# A helical minibinder against a Porphyromonas START-like protein

The binder covers a largely acidic surface of a START-like domain-containing protein from Porphyromonas, where loops and helices surround a patch with two tryptophans. It is a 77-residue minibinder that makes nearly all its contacts through its first helix. Every structure and binding outcome here is computed, and none is measured.

Target sequence: MNAKGNGVGYQNEYVLNRASVRSIWNQLTTSKGLSEWFAPNVLIDSKSIRVEWDELGDHREGTITDIENEKLIKWIWNDDKKSYLSMEIVKTELTSTVSLLVDDHDIEMDAVTLEQLWERHIEELRHSLGIE

Starting binder sequence: NPLADALEPIYIRAKGALRVATTLNAYNRRRIETNPDLSPERRAELERGAEENKAFAEAAHVFIEALERRIAELRRQ

Backbone model:
Amino acid sequence: MNAKGNGVGYQNEYVLNRASVRSIWNQLTTSKGLSEWFAPNVLIDSKSIRVEWDELGDHREGTITDIENEKLIKWIWNDDKKSYLSMEIVKTELTSTVSLLVDDHDIEMDAVTLEQLWERHIEELRHSLGIE
Amino acid sequence: NPLADALEPIYIRAKGALRVATTLNAYNRRRIETNPDLSPERRAELERGAEENKAFAEAAHVFIEALERRIAELRRQ
Repeated sequence: MNAKGNGVGYQNEYVLNRASVRSIWNQLTTSKGLSEWFAPNVLIDSKSIRVEWDELGDHREGTITDIENEKLIKWIWNDDKKSYLSMEIVKTELTSTVSLLVDDHDIEMDAVTLEQLWERHIEELRHSLGIE
Repeated sequence: NPLADALEPIYIRAKGALRVATTLNAYNRRRIETNPDLSPERRAELERGAEENKAFAEAAHVFIEALERRIAELRRQ
């Protein structure tokens, strides 16, 4: 059971086997990588991230608060400072599994919509990595 | 303001729907731009989906702007 709560949080773990940690990391931490699967126009500059969804001005700005090379990136959204996205690459040696642990807390979304959106994000991420 | 408070969750959900529509439109456009081997049938299907999402996004934007203005008006009273 991935999304359970009332309100704004979504957590899930997605298997990304056949992709290298380095290739996954590139897709999570670069402007080009994120623009291929997360949102139409993403710009990362130092600790700032700007995401634009459409030409009509729908955008959001965030601040990267945690980054651990090839393991974890997390940013907060500047507009409310309670919304955040954390993405962590998890390797499980017992099963030789590489996966992405997603923790998305967004006060502008409900849990059902956020779950649906993440299913589509991961579909595009897998495609961008060449594993779907 | 109780009416503004009642409208706020509707406004938030409308913004969520807009974000989904614009994201899906971007996915369809990228798929078309990056895969020259798409069959004519698959290309047409993706293009139709992108147009449907664009139309929804345009309508949602009008609705969201109207809600935003109304909530702001109510909270200034």

Each variant carries one or more swaps in the binder and is compared with the best design so far, initially the starting sequence. Swaps are carried forward only where stated.

## The acidic loop and the tryptophans

K15R changes binder Lys15, which rests against target Glu108 and forms a salt bridge with it. With this swap, predicted binding appears essentially unaffected. Arg15 keeps the bridge, though binder Arg13 loses its own to target Asp110. Either positive side chain seems adequate here.

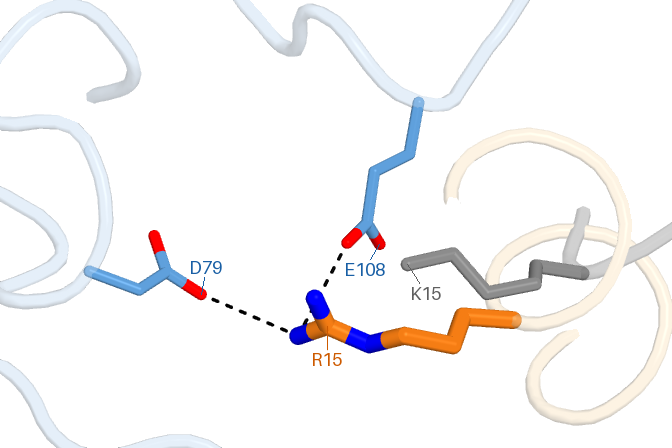
K15R near target Asp79 and Glu108, with the old side chain gray, the new one orange and target residues blue. Dashes in these pictures mark polar contacts in a single prediction; the discussion ignores those that don't recur across predictions.

K15N+R19N replaces the same lysine along with binder Arg19, which lies against target Trp53 and pairs with Asp106 and Glu108, close to the like charge of Arg60. Per the model, binding moves downward. Asn15 has no stable partner, Asn19 touches Trp53 and makes a backbone hydrogen bond to it, and the Arg13 bridge disappears. Removing positive charge beside an acidic loop is the likely cost.

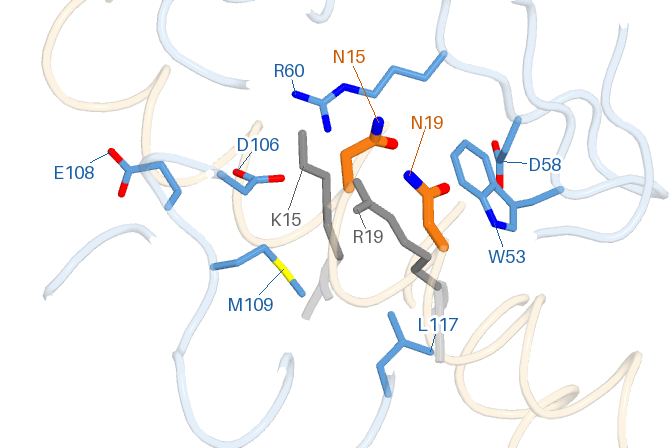
K15N+R19N with target Trp53, Arg60, Asp106 and Glu108.

I12Y+Y27M alters binder Ile12, which touches target Glu108, and binder Tyr27, which sits among target Trp37, Arg120, His121 and Glu124, hydrogen bonding to His121 and the Trp37 backbone. Computed affinity turns out about the same. Tyr12 covers target Ile107 and Glu108, Met27 retains Trp37 and Glu124, and binder Asn28 gains a hydrogen bond to Arg120. The hydrogen bonds of Tyr27 look replaceable, although gains and losses may be cancelling.

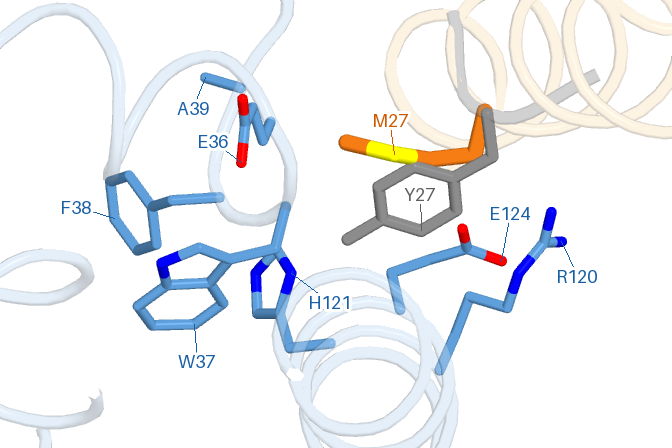
Y27M among target Trp37, Arg120, His121 and Glu124.

R19M puts a neutral chain in place of the binder arginine that contacts target Trp53, Asp106 and Glu108. The variant is predicted to underperform the best design so far. Its placement on the target is too uncertain to assign contacts, but the result suggests that a long nonpolar chain cannot stand in for the charge.

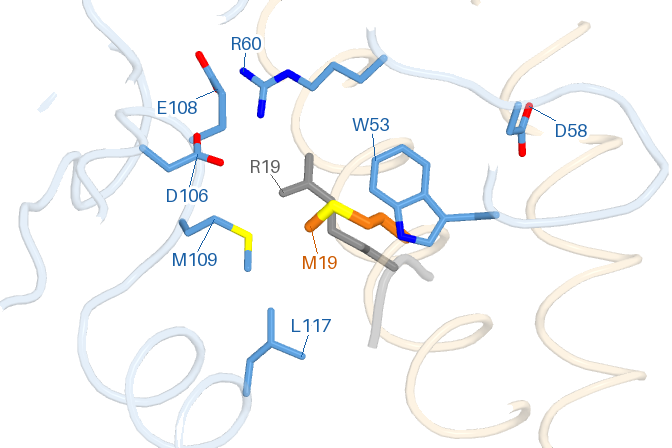
R19M beside target Trp53, Asp106 and Glu108.

R19D reverses the charge that binder Arg19 offers to target Asp106 and Glu108. In its presence, predicted binding appears greatly diminished. No reliable bound structure emerges, so repulsion between the new carboxylate and the acidic loop is only an inference, though it fits a larger loss than methionine causes.

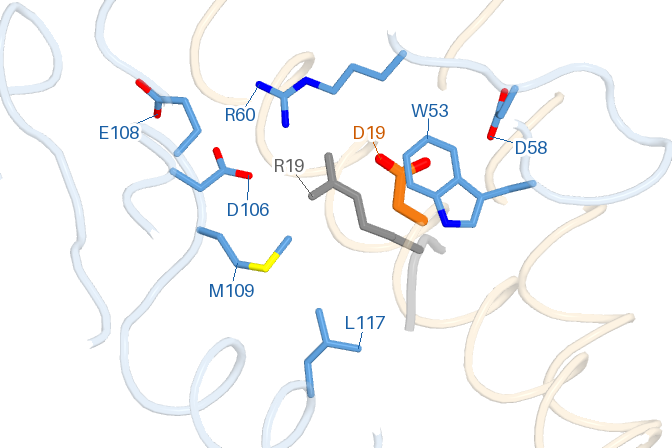
R19D with target Asp58, Arg60, Asp106 and Glu108.

R19M+R30M removes the same salt-bridging arginine and also binder Arg30, which leans on target Glu36 and hydrogen bonds to the backbone of Ser35. Modelled binding moves downward, and the complex is again uncertain. R19M alone already gives a loss, so this says little about Met30.

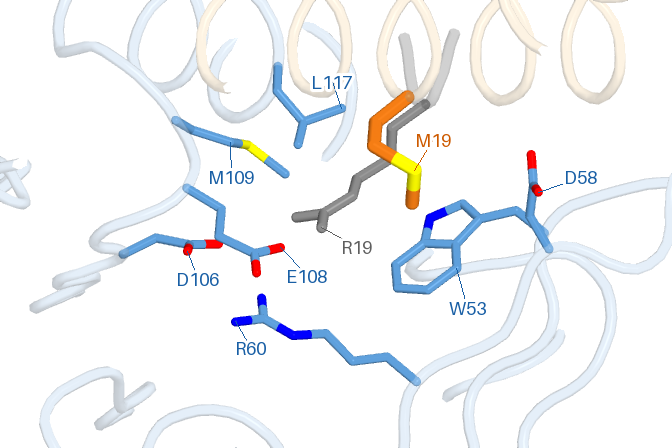
R19M, from the double swap, near target Trp53, Asp106 and Glu108.

## Along the binder's first helix

R31K exchanges binder Arg31, the salt-bridge partner of target Glu124, for lysine. Predicted affinity turns out roughly unchanged. Lys31 only grazes Glu124, so a positive charge nearby may be enough, even without a close bridge.

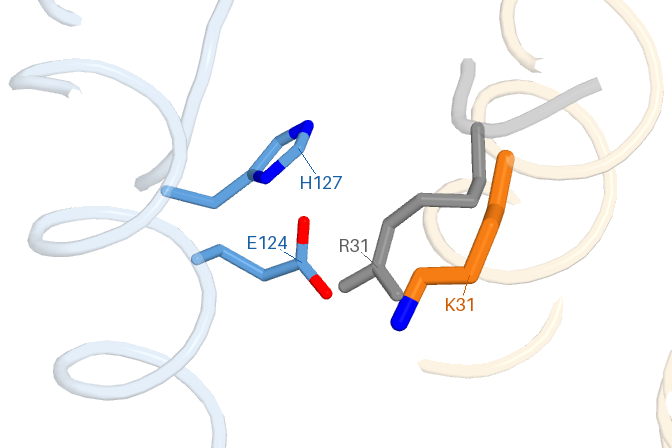
R31K next to target Glu124 and His127.

R19P places proline where the binder arginine meets target Trp53, Asp106 and Glu108. In the prediction, it falls short of the best design so far, with no trustworthy arrangement on the target. Proline removes the charge and lacks the backbone hydrogen that a helix uses for bonding, and either could contribute.

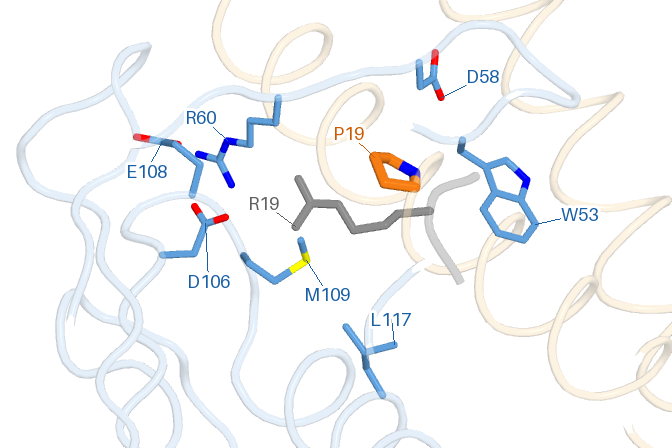
R19P near target Trp53, Asp106 and Glu108.

Y27L replaces the binder tyrosine that hydrogen bonds to target His121 and the Trp37 backbone. With leucine present, predicted binding appears enhanced, and this becomes the best design so far. Leu27 gives up both bonds but still fits against target Trp37, Arg120 and Glu124. Elsewhere, binder Val20 meets target Met109, while binder Asn28 and Asn35 hydrogen bond to target Arg120 and His127, respectively. A compact hydrophobic side chain may let the helix settle better along its length. The Asn28 bond is probably not the whole explanation, since I12Y+Y27M also forms it.

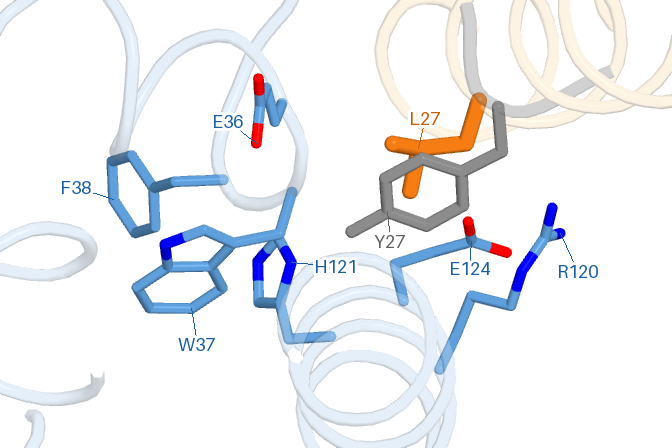
Y27L among target Trp37, Arg120, His121 and Glu124.

T23K, made on this Leu27 design, changes binder Thr23, which hydrogen bonds to target Trp53. Per the model, binding moves sharply downward. Lys23 touches target Trp53 and Leu117 without that bond. Binder Val20 picks up target Thr113, but binder Arg19 and Leu27 lose their contacts with Trp53 and Trp37. A long, charged chain probably fits poorly in this hydrophobic spot and pushes its neighbours off the tryptophans.

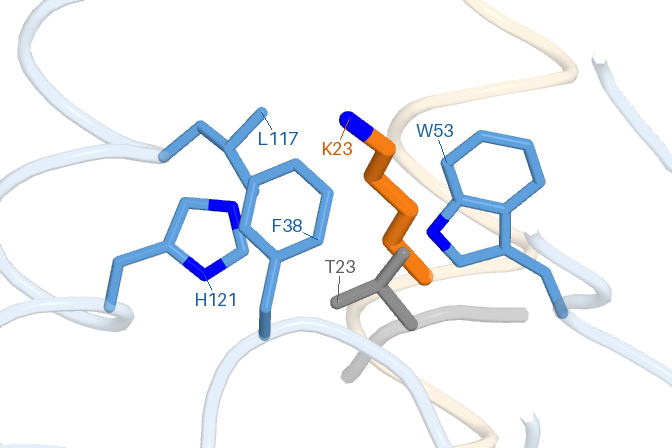
T23K with target Phe38, Trp53, Leu117 and His121.

## The target helix bearing Arg120 and Glu124

N28Q adds a methylene to binder Asn28, the hydrogen-bond partner of target Arg120. Computed affinity turns out much lower. Gln28 hardly contacts Arg120, and binder Leu27 loses it too. Binder Arg19 switches from target Glu108 to Asp58, and binder Thr22 leaves target Trp53. Since the amide is preserved, side-chain length seems to be what matters.

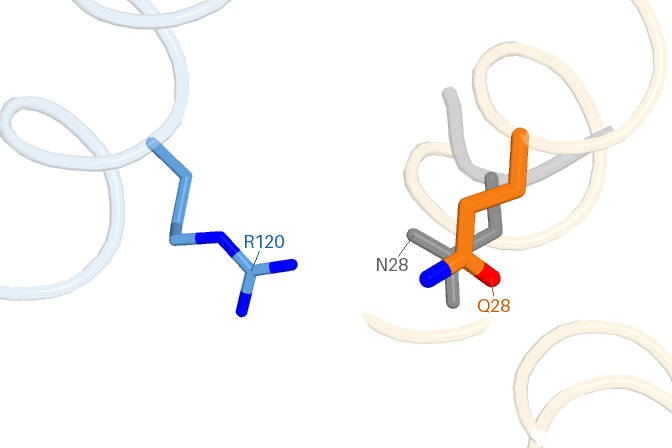
N28Q beside target Arg120.

R13K+L27Y changes binder Arg13, now only brushing target Glu108 and Asp110, and restores tyrosine where Leu27 meets target Trp37, Arg120 and Glu124. The pair is predicted to underperform the best design so far. Lys13 finds no lasting contact. Tyr27 recovers its hydrogen bonds, but binder Val20 and Asn28 lose target Met109 and Arg120. Binder Arg19 again trades Glu108 for Asp58, and binder His61 gains target Asp54. The earlier single swap points to tyrosine as a cause, though Lys13 may contribute.

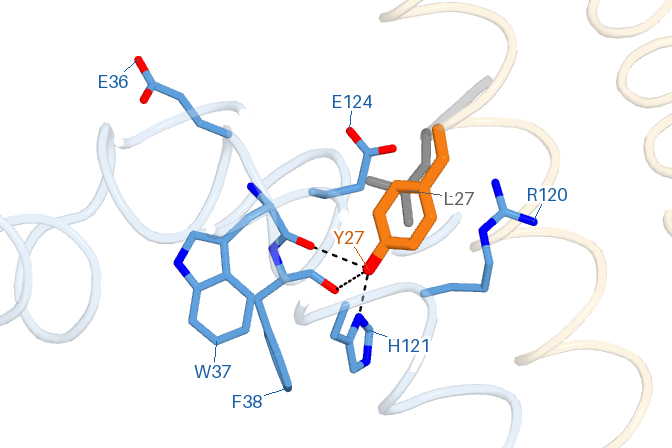
L27Y among target Trp37, Arg120, His121 and Glu124.

R31N replaces binder Arg31, which in this design bridges to target Glu123 and Glu124 and lies against His127. In its presence, predicted binding appears strongly diminished, and the binder cannot be placed with confidence. Given that lysine is tolerated in the starting design, this position probably needs positive charge, reach or both.

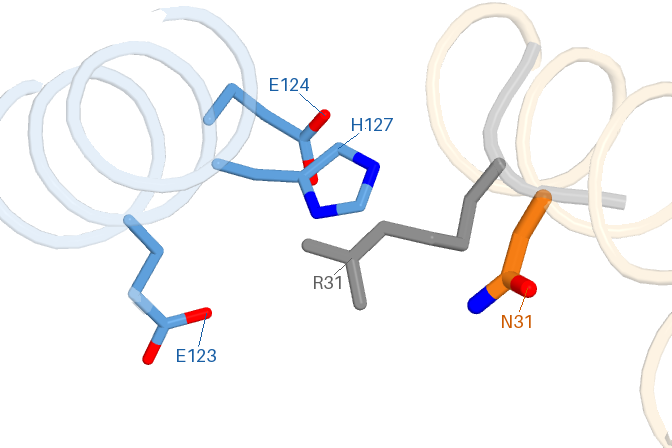
R31N near target Glu123, Glu124 and His127.

L18R+L27F changes binder Leu18, in faint contact with target Asp58, and Leu27, seated against target Trp37, Arg120 and Glu124. Modelled binding moves neither clearly up nor down. Arg18 bridges to target Asp54 and Asp58, binder Arg19 also gains Asp58, and Phe27 adds target Phe38 and Ala39. Meanwhile, binder Val20, Thr22 and Asn35 lose their links to target Met109, Trp53 and His127. The new contacts may simply offset the lost ones.

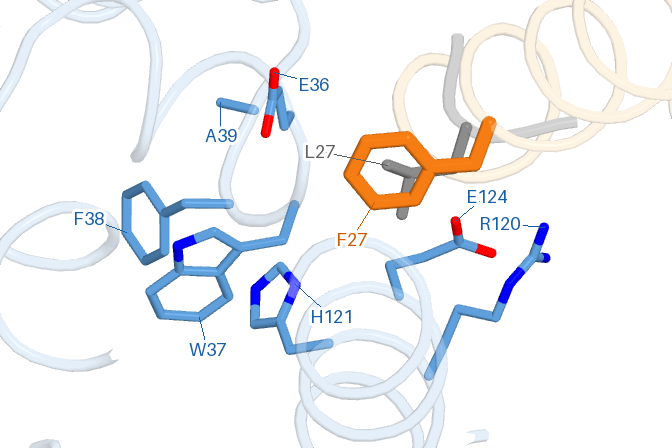
L27F with target Trp37, Phe38, Ala39, Arg120 and Glu124.

N28Y puts an aromatic ring in place of the binder amide that bonds to target Arg120. Predicted affinity turns out far lower. Tyr28 holds no consistent contact with the target, although binder Arg19 gains a bridge to target Asp58. As with glutamine, a larger residue seems unable to reproduce the hydrogen-bond geometry of asparagine.

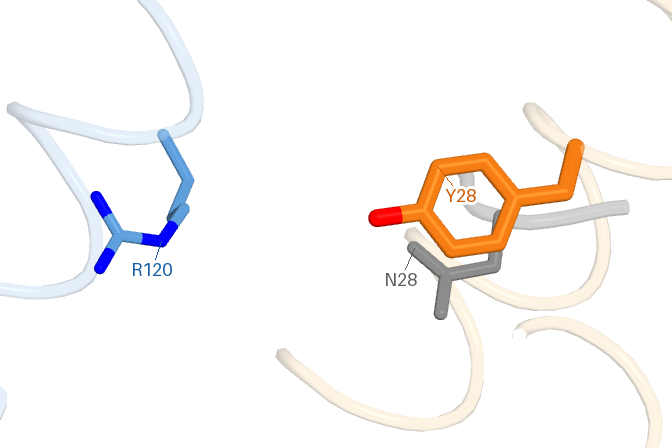
N28Y beside target Arg120.

## Around target Glu36, Pro40 and Asp58

R30K changes binder Arg30, which here rests on target Glu36. By prediction, the variant roughly matches the best design so far. Lys30 keeps the same contact, suggesting that either long, positive side chain suits this spot.

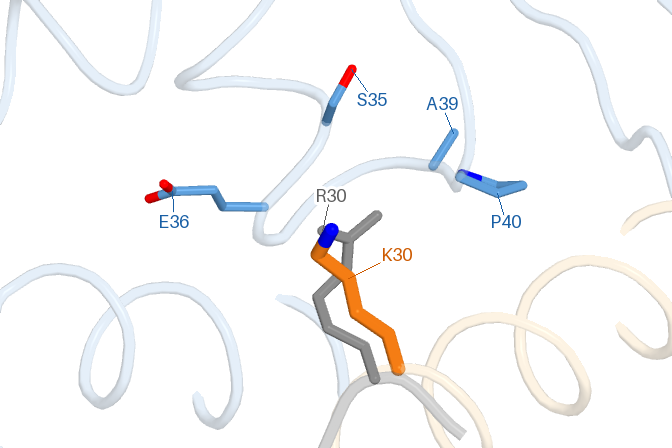
R30K near target Ser35, Glu36, Ala39 and Pro40.

A26G removes the methyl group that binder Ala26 presses against target Pro40. With glycine present, predicted binding appears enhanced, and A26G joins Y27L in the best design so far. Gly26 scarcely meets Pro40. Binder Arg19 now lies against target Asp58 and bridges to it, and binder Thr22 hydrogen bonds to the same aspartate, while binder Asn35 loses its bond to target His127. Glycine usually costs helix stability, but here the extra room may allow a closer approach to the Asp58 loop.

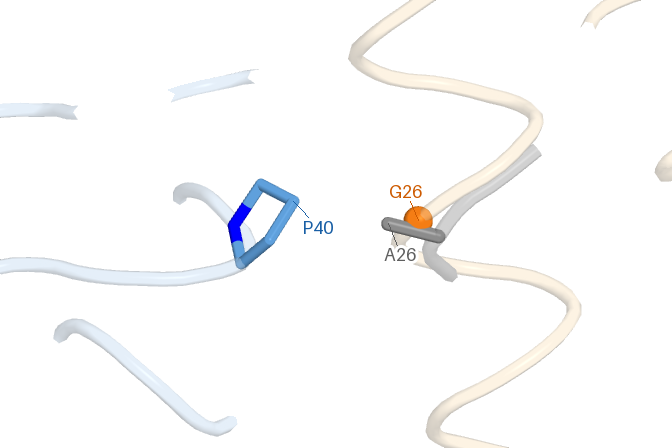
A26G opposite target Pro40.

L18R+N35D changes binder Leu18, now resting on target Asp58, and Asn35, a binder loop residue touching target His127. Per the model, binding moves upward, and both swaps are kept. Arg18 adds a salt bridge to its contact with Asp58. Asp35 stays on His127, close to the like charge of target Glu132, which gains a bridge from binder Arg31. Binder His61 loses target Asp54 and Gly57. The added charge pairs plausibly explain the gain, but neither swap is tested alone, so the credit belongs to the pair.

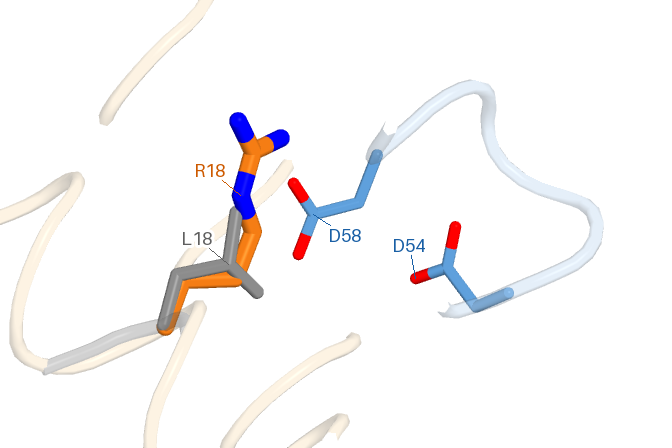
L18R beside target Asp54 and Asp58.

## The interface as a whole

The best design overall carries L18R+A26G+Y27L+N35D. It is predicted to bind far better than the start, and its interface is modelled with confidence.

Final binder sequence: NPLADALEPIYIRAKGARRVATTLNGLNRRRIETDPDLSPERRAELERGAEENKAFAEAAHVFIEALERRIAELRRQ

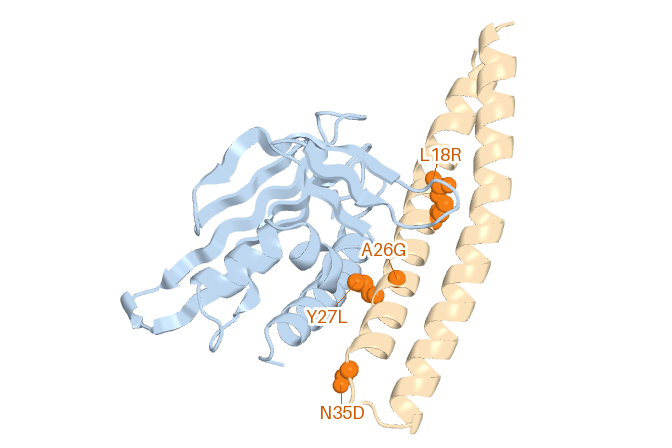
The final complex, with the target pale blue, the binder pale orange and the side chains that differ from the start as orange spheres.

The predictions favor a helix with positive charges flanking a compact centre. On one side, binder Arg19 lies across target Trp53 among acidic loops, and every variant replacing it fares worse. Lysine or arginine at position 15 pairs with target Glu108, and Arg18 facing target Asp58 is favored together with binder Asp35. On the other side, position 31 calls for a long, positive chain near target Glu123 and Glu124, and position 30 accepts arginine or lysine against target Glu36.

In the centre, the predictions favor binder Thr23 bonded to target Trp53, Gly26 leaving room for target Pro40, Leu27 against target Trp37, and Asn28 bonded to target Arg120. They argue against neutral or especially acidic residues at position 19, a long charged chain at 23, larger replacements at 28 and a short neutral chain at 31. At position 27, aromatic rings add local contacts but show no predicted advantage over leucine.